Mutating a nanobody against an archaeal Ssb-like OB fold

The starting design was a 124-residue nanobody (VHH): QVQLQESGGGLEQAGDSLRLSCAASGLTSSSNTAGWFRQAPGKEREFVAYISSSGKIIYYTNSVKGRFTISRDNAKNTVYLQMNSLKPEDTAVYYCARAPAFLSLTSISSYDYWGQGTQVTVSS

Its target came from a single-stranded DNA binding protein of a Thorarchaeota archaeon, containing an Ssb-like OB fold: MISETRKVDIAELEPKMGDINVSFKVLEKGEINEVTSRSDGSTHRVTDAVVGDSTGTVVIPLWDDSIENLEIGTTYELTNAHTGLFRGNLRLKFGRESELKNVDEEIEEVDFDNDMSQASHDRRRSNRW

Structure prediction before any mutation:
Amino acid sequence: MISETRKVDIAELEPKMGDINVSFKVLEKGEINEVTSRSDGSTHRVTDAVVGDSTGTVVIPLWDDSIENLEIGTTYELTNAHTGLFRGNLRLKFGRESELKNVDEEIEEVDFDNDMSQASHDRRRSNRW
Amino acid sequence: QVQLQESGGGLEQAGDSLRLSCAASGLTSSSNTAGWFRQAPGKEREFVAYISSSGKIIYYTNSVKGRFTISRDNAKNTVYLQMNSLKPEDTAVYYCARAPAFLSLTSISSYDYWGQGTQVTVSS
């Protein structure tokens, strides 16, 4: 039985999803942090990236070579992805079986106003400025 | 130490153009989203325009689309806002902002570094 993966729009993302395919445009990459693995002392690089489609935006952590391999402004399909939470905020994540592919049709429009990762900014809906 | 300095504000007539500049020091240019925000008297500060660190991704609030153009020169660590077809409702203090945080690209709370602002006044 082959597990069926499904294509999911960013606005449809929910916690604890697995085996999903998501197409997105890379909008920005954050500061790179270095992390040393406790298990073997190796150094890893990580950044959060913001990605989007016509339905919204979401954060995806990028590790090591993925930081350079994903280019701002380029559209990709990520296969066999999953979602998780970081401090209550939704994240799109690479799975063990994930592949990243360039796609023929670029995403032209992004909904910057539907941030699926925004829980900390919407807490109690208070004015934070 | 991070410092942002806006310049280029002034008094214009409706229909005229104005170019704002924002020079930054103390930042690494490769990691910084930049945005322009504005605050009219008696109103909250609002998003105007966003440009990614590479310059490839740009987004505008609806009221300025087609009239304003954001750009950047990373060699000079400077971000620009070309404002064409000015209207009286564009009257505001304009702030540039730079962000390491990525929870919302159009939200004030996503930006850690701000300039002091430059006044733009548009008379009818």

All structures and binding outcomes here were computed, and none was measured. Numbering runs sequentially along each chain rather than by an antibody scheme.

The nanobody used all three binding loops. Thr33 in CDR1 and Ser53 in CDR2 hydrogen-bonded to Glu28, on a target strand. Tyr50, Ile57 and Tyr59 in CDR2 joined Leu105 in CDR3 around Phe112, on a target loop, while Tyr50 also bonded to the backbone of target Leu27. Each mutant was compared with the parent sequence, meaning the best design up to that point.

1. Thr33Ala changed a CDR1 residue that touched and hydrogen-bonded to target Glu28. With Thr33Ala in place, predicted binding rose, and the mutation was kept. Alanine still touched Glu28 without the bond, and binder Thr106 gained contact with target Phe112. The smaller side chain may have let the nanobody settle more favorably.

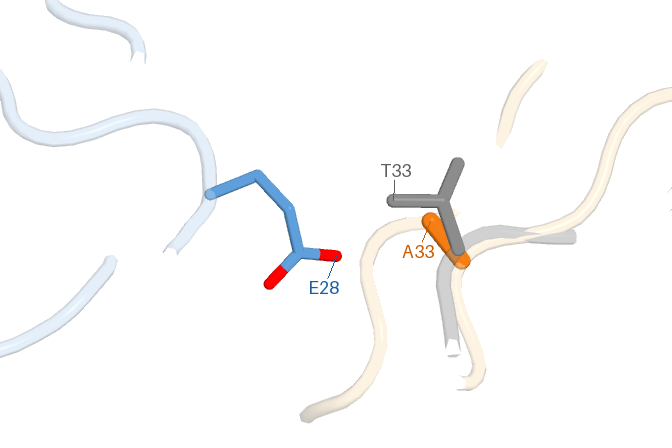
Thr33Ala beside target Glu28, with the old side chain gray, the new one orange and target residues blue. Here and below, any dashes link polar atoms that lie close in one sampled model; only those that persist from model to model count as bonds in the text.

2. Ile57Val shortened a CDR2 side chain lying against target Lys25, Leu27, Gly73 and Phe112. In the model, Ile57Val seemed to help binding, and it joined the parent sequence. Valine rested on target Leu27 and Ile72. It reached less of the surface but perhaps fitted this hydrophobic pair better.

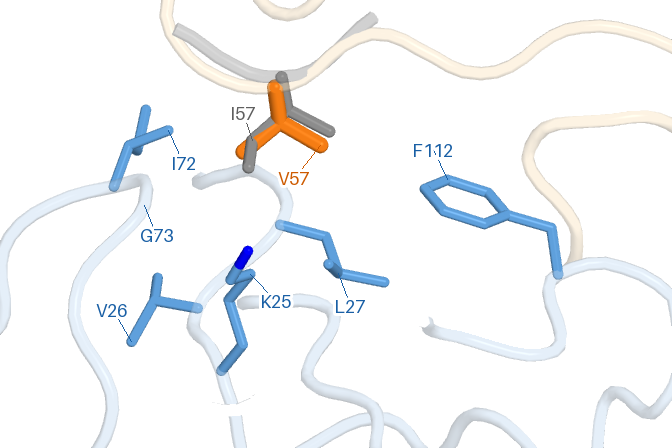
Ile57Val among target Lys25, Leu27, Ile72, Gly73 and Phe112.

3. Tyr59Asp+Ser104His altered two loops. Tyr59 in CDR2 had touched target Phe112 and hydrogen-bonded to Asp113, while Ser104 in CDR3 lay against target Asp115 and bonded to it through its own backbone. The mutant's predicted engagement likely faded, and it was dropped. Asp59 kept only the Phe112 contact, His104 touched Asp115 and bonded to target Gln118, and binder Tyr50 lost a bond it had by then formed with target Glu28. Repulsion between Asp59 and Asp113 was plausible, but neither mutation was tested alone.

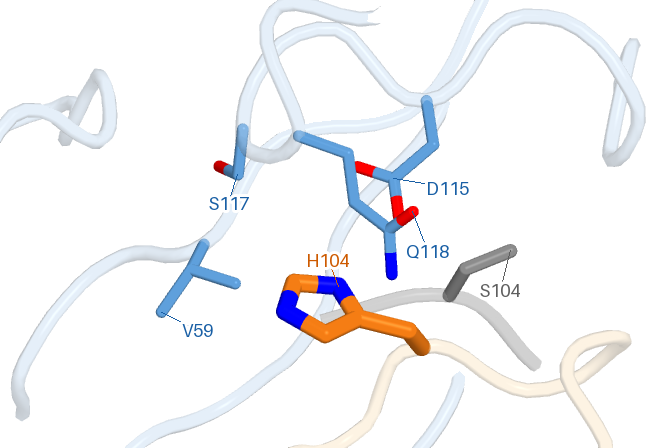
Ser104His near target Val59, Asp115, Ser117 and Gln118.

4. Tyr59Arg put a positive charge where tyrosine met target Phe112 and Asp113. Introduced into the binder, it gave a computed affinity that was severely compromised. Arginine touched Phe112 and formed a salt bridge with Asp113, but binder Ser104 and Thr106 lost their packing against target Asp115 and Phe112, respectively. The charge pair apparently could not make up for the missing tyrosine and a looser CDR3.

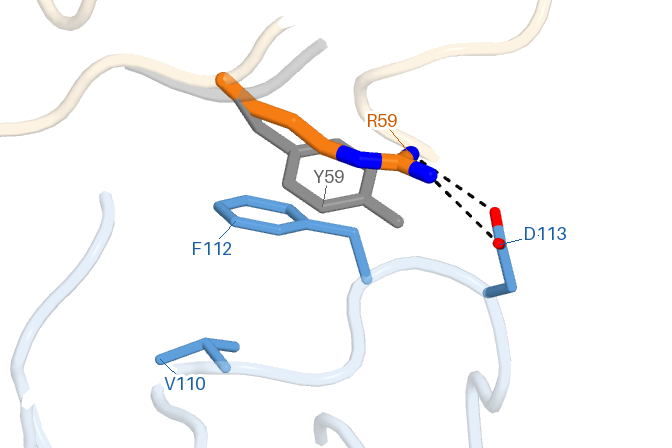
Tyr59Arg near target Val110, Phe112 and Asp113.

5. Leu105Ile reshaped a CDR3 side chain nestled against target Leu27, Val50 and Phe112. The result for predicted binding was a large loss relative to the parent sequence. Isoleucine reached only Phe112. Binder Tyr50 lost its hold on target Glu28 and Phe112, and binder Phe102 left Glu28. Branching closer to the backbone probably spoiled the fit, despite the unchanged size.

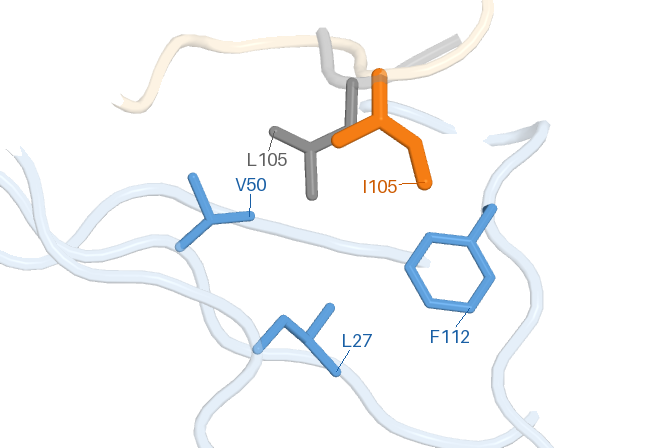
Leu105Ile with target Leu27, Val50 and Phe112.

6. Leu105Phe placed an aromatic ring at the same target patch of Leu27, Val50 and Phe112. With Leu105Phe, modelled binding weakened sharply. The ring kept those contacts and added target Glu28, but binder Tyr50 lost its Glu28 bond and binder Thr106 left Phe112. The extra bulk may have displaced its neighbors, suggesting that this site needed leucine's shape as well as its hydrophobicity.

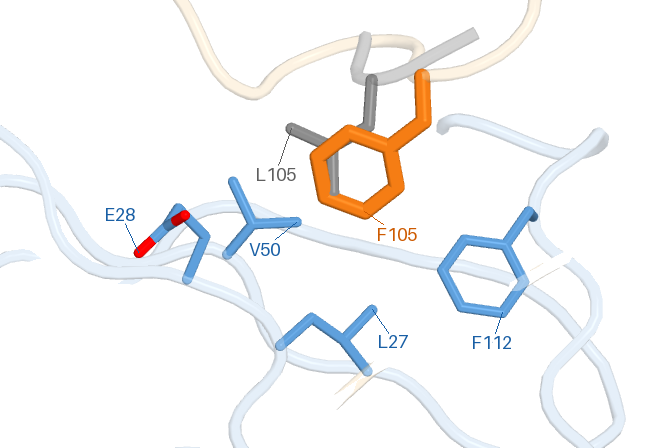
Leu105Phe with target Leu27, Glu28, Val50 and Phe112.

7. Thr106Arg replaced a CDR3 residue resting on target Phe112. With Thr106Arg in place, predicted binding fell steeply. Arginine retained that contact and made a salt bridge with target Asp113, while binder Ser104 lost both its packing and its backbone bond to target Asp115. As at position 59, the new charge pair seemed to come at a neighboring contact's expense.

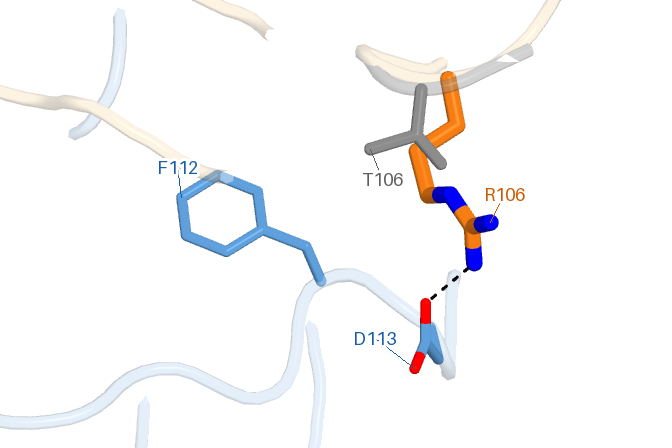
Thr106Arg beside target Phe112 and Asp113.

8. Ser53Asp changed a CDR2 serine that bonded to target Glu28 through both backbone and side chain. In the calculation, Ser53Asp seemed to hurt binding badly. No reliable bound arrangement emerged, so new contacts could not be read. A carboxylate so close to Glu28 would probably be repelled.

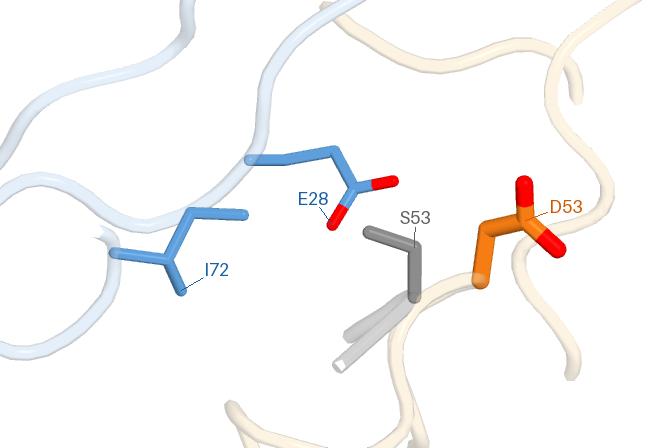
Ser53Asp with target Glu28 and Ile72.

9. Tyr50Ser removed a CDR2 ring that lay against target Phe112 while the tyrosine bonded to target Glu28. The mutant's modelled engagement likely faded a great deal. Its position on the target was uncertain. Serine has a hydroxyl too, but was presumably too short to span both partners.

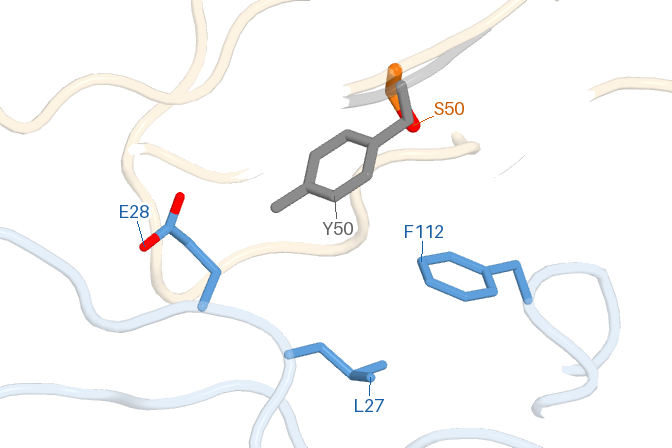
Tyr50Ser laid onto the earlier design's pose, with target Leu27, Glu28 and Phe112.

10. Tyr50Glu put an acid in place of the same link between target Glu28 and Phe112. Once introduced, it left predicted affinity greatly compromised. Again the complex could not be modelled with confidence. Glutamate offered no aromatic surface and may also have repelled Glu28.

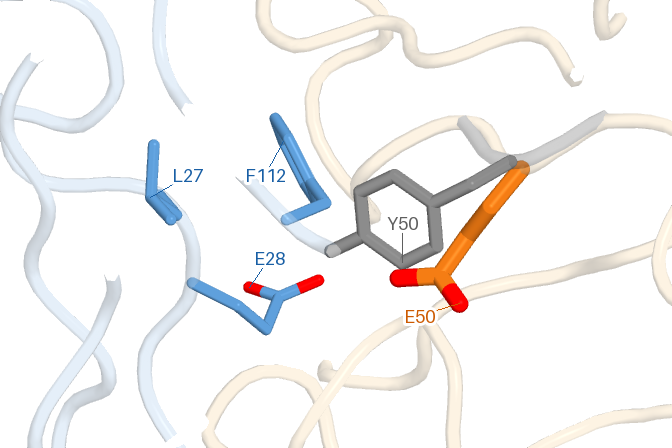
Tyr50Glu overlaid on the earlier design's pose, near target Leu27, Glu28 and Phe112.

11. Phe102Leu changed a CDR3 residue lying across target Glu28, Lys29, Gly30 and Val50. The result for computed binding was a gain over the parent sequence, and the mutation was carried forward with Thr33Ala and Ile57Val. Leucine kept all those contacts and added target Asp48. Its smaller, nonplanar side chain may have followed the strands more closely.

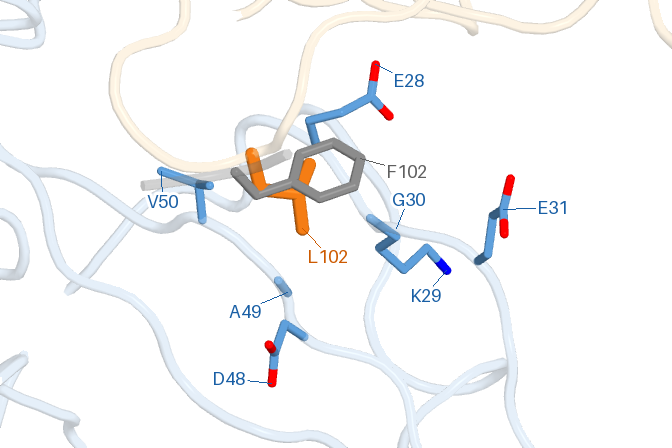
Phe102Leu by target Glu28, Lys29, Gly30, Asp48 and Val50.

12. Tyr59Phe removed just the hydroxyl from the tyrosine that touched target Phe112 and bonded to Asp113. With Tyr59Phe, predicted binding weakened greatly. The ring stayed on Phe112, but the bond vanished, binder Leu102 left target Lys29, and binder Thr106 left Phe112. The hydroxyl therefore appeared to help position the wider interface.

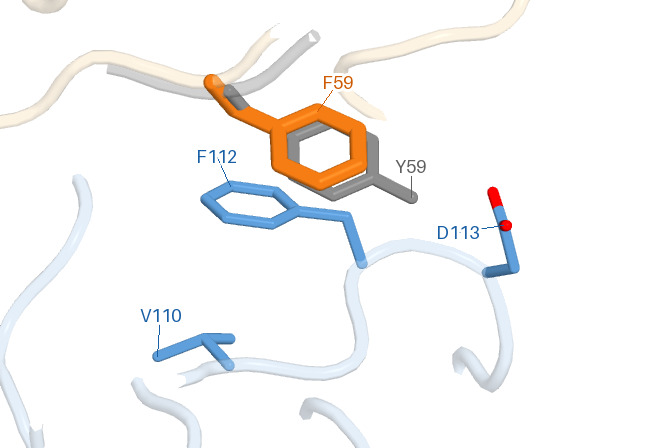
Tyr59Phe beside target Val110, Phe112 and Asp113.

13. Tyr50Pro replaced the tyrosine spanning target Glu28 and Phe112. With proline in place, expected binding fell heavily. The model found no dependable placement. Like serine and glutamate, proline presumably could not reproduce tyrosine's reach and packing, and it may also have strained the backbone.

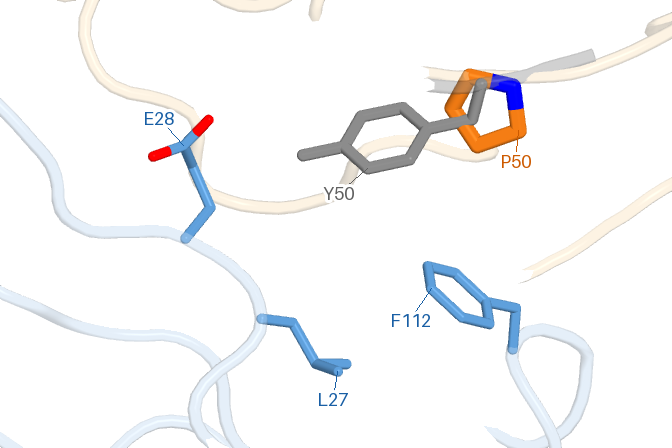
Tyr50Pro superimposed on the earlier design's pose, with target Leu27, Glu28 and Phe112.

14. Ser104Ile changed a CDR3 serine whose backbone bonded to target Asp115 and whose side chain now bonded to target Gln118. By prediction, Ser104Ile seemed to hurt binding severely. Isoleucine touched both but bonded to neither. Binder Ala33 gained a backbone bond to target Glu28, while binder Tyr50 lost its bond there and binder Leu102 left target Asp48. A bulky hydrophobe probably fitted this polar spot poorly.

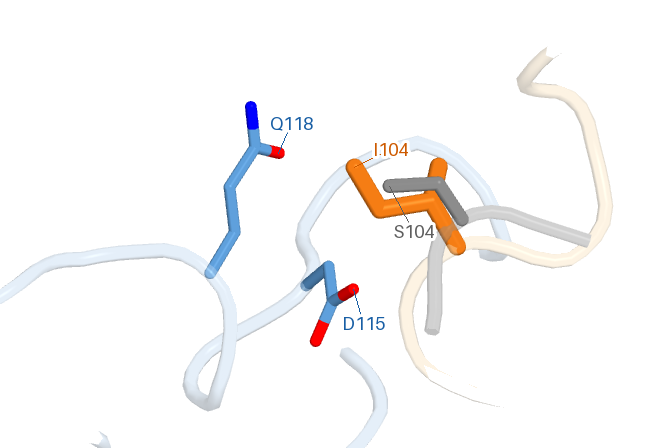
Ser104Ile beside target Asp115 and Gln118.

15. Tyr59Met set a flexible hydrophobe where tyrosine contacted target Phe112 and Asp113. This mutant's computed engagement likely faded. Methionine kept the Phe112 contact without the Asp113 bond, again suggesting that packing alone was insufficient. The contacts did not explain why it cost less than phenylalanine.

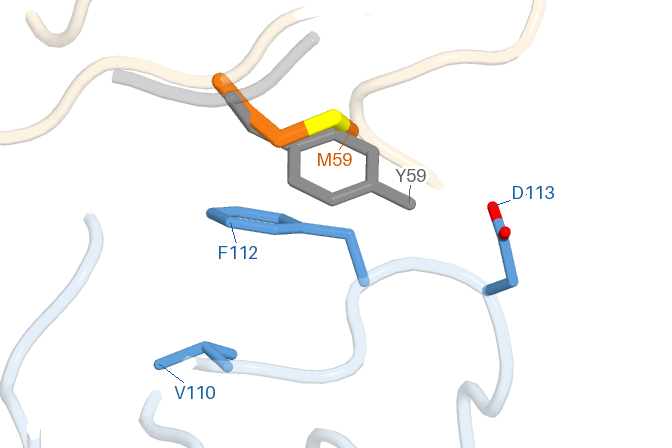
Tyr59Met with target Val110, Phe112 and Asp113.

16. Ser53Asn+Ser104His enlarged two serines, the first bonded to target Glu28 and the second to target Asp115 and Gln118. Introduced together, they gave a predicted affinity that was badly compromised. Asn53 only grazed Glu28. His104 bonded to Asp115 and touched Gln118, but the backbone bond was gone. Binder Tyr50 also left target Phe112, and binder Leu102 left target Asp48 and Val50. Crowding at either site could have been responsible.

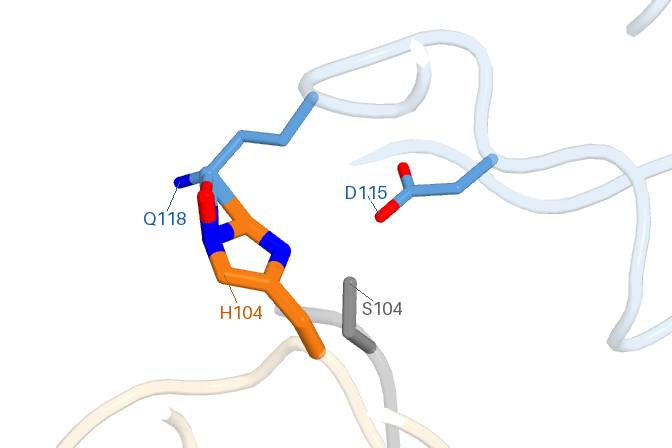
Ser104His beside target Asp115 and Gln118.

17. Ile58Thr+Leu103Arg changed a CDR2 residue with no consistent target contact and a CDR3 residue that brushed target Val59, Asp115 and Ser117. Modelled binding showed a gain over the parent sequence, and both mutations were kept. Thr58 still made no lasting contact, Arg103 additionally grazed target Val50, Asn89 and Gln118, and binder Ser104 gained a side-chain bond to Asp115. A positive charge may have suited this acidic surface, but neither mutation could be credited separately.

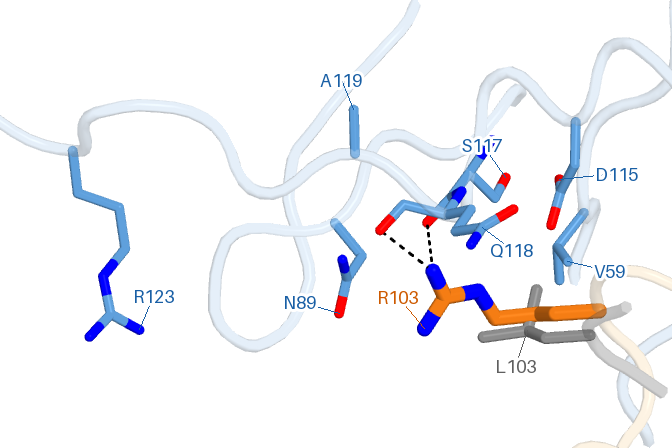
Leu103Arg near target Val59, Asn89, Asp115, Ser117 and Gln118.

18. Ser104Gly removed the side chain now bonded to target Asp115 and Gln118. With Ser104Gly, predicted binding held about steady, and the parent sequence kept its serine. Glycine preserved only the backbone bond to Asp115. Small size and that backbone bond thus seemed to matter more than the hydroxyl.

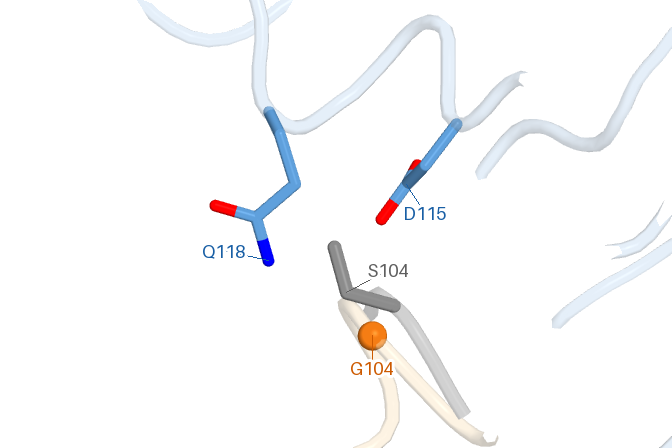
Ser104Gly with target Asp115 and Gln118.

The best design carried Thr33Ala+Ile57Val+Ile58Thr+Phe102Leu+Leu103Arg. It was predicted to bind far better than the starting design, with a confidently modelled interface.

Its sequence was: QVQLQESGGGLEQAGDSLRLSCAASGLTSSSNAAGWFRQAPGKEREFVAYISSSGKVTYYTNSVKGRFTISRDNAKNTVYLQMNSLKPEDTAVYYCARAPALRSLTSISSYDYWGQGTQVTVSS

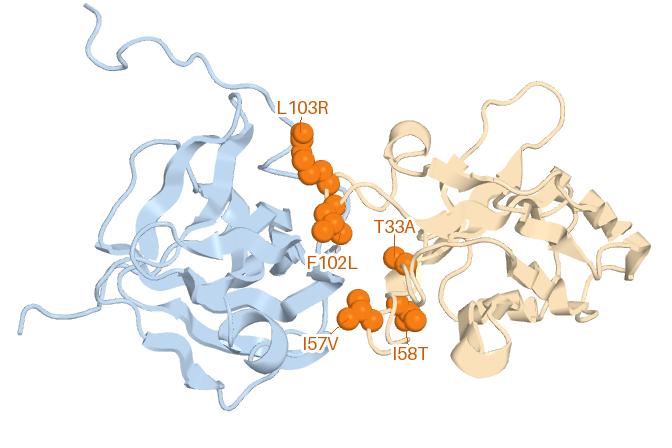
The final complex, with the target pale blue, the binder pale orange and side chains that differ from the start as orange spheres.

The predictions favored a binder that held both the target's strand surface around Glu28 and its loop from Phe112 to Gln118. In CDR2, that meant tyrosines at 50 and 59 against target Phe112, with the latter bonded to target Asp113, and a small, neutral serine at 53 bonded to target Glu28. Compact hydrophobic side chains were preferred at binder positions 33 (alanine), 57 (valine), and 102 and 105 (leucine). Position 104 did best as serine or glycine, with its backbone bonded to target Asp115, while binder Thr106 ended up touching Phe112 and bonding to Asp113. Binder Thr58 and Arg103 were supported only as a pair.

The predictions argued against replacing either tyrosine, placing acids near target Glu28, adding bulk at binder position 104, reshaping binder Leu105, or reaching for target Asp113 with arginine at 59 or 106. On this surface, they favored side chains that fitted without disturbing their neighbors over those that gained a contact at the cost of others.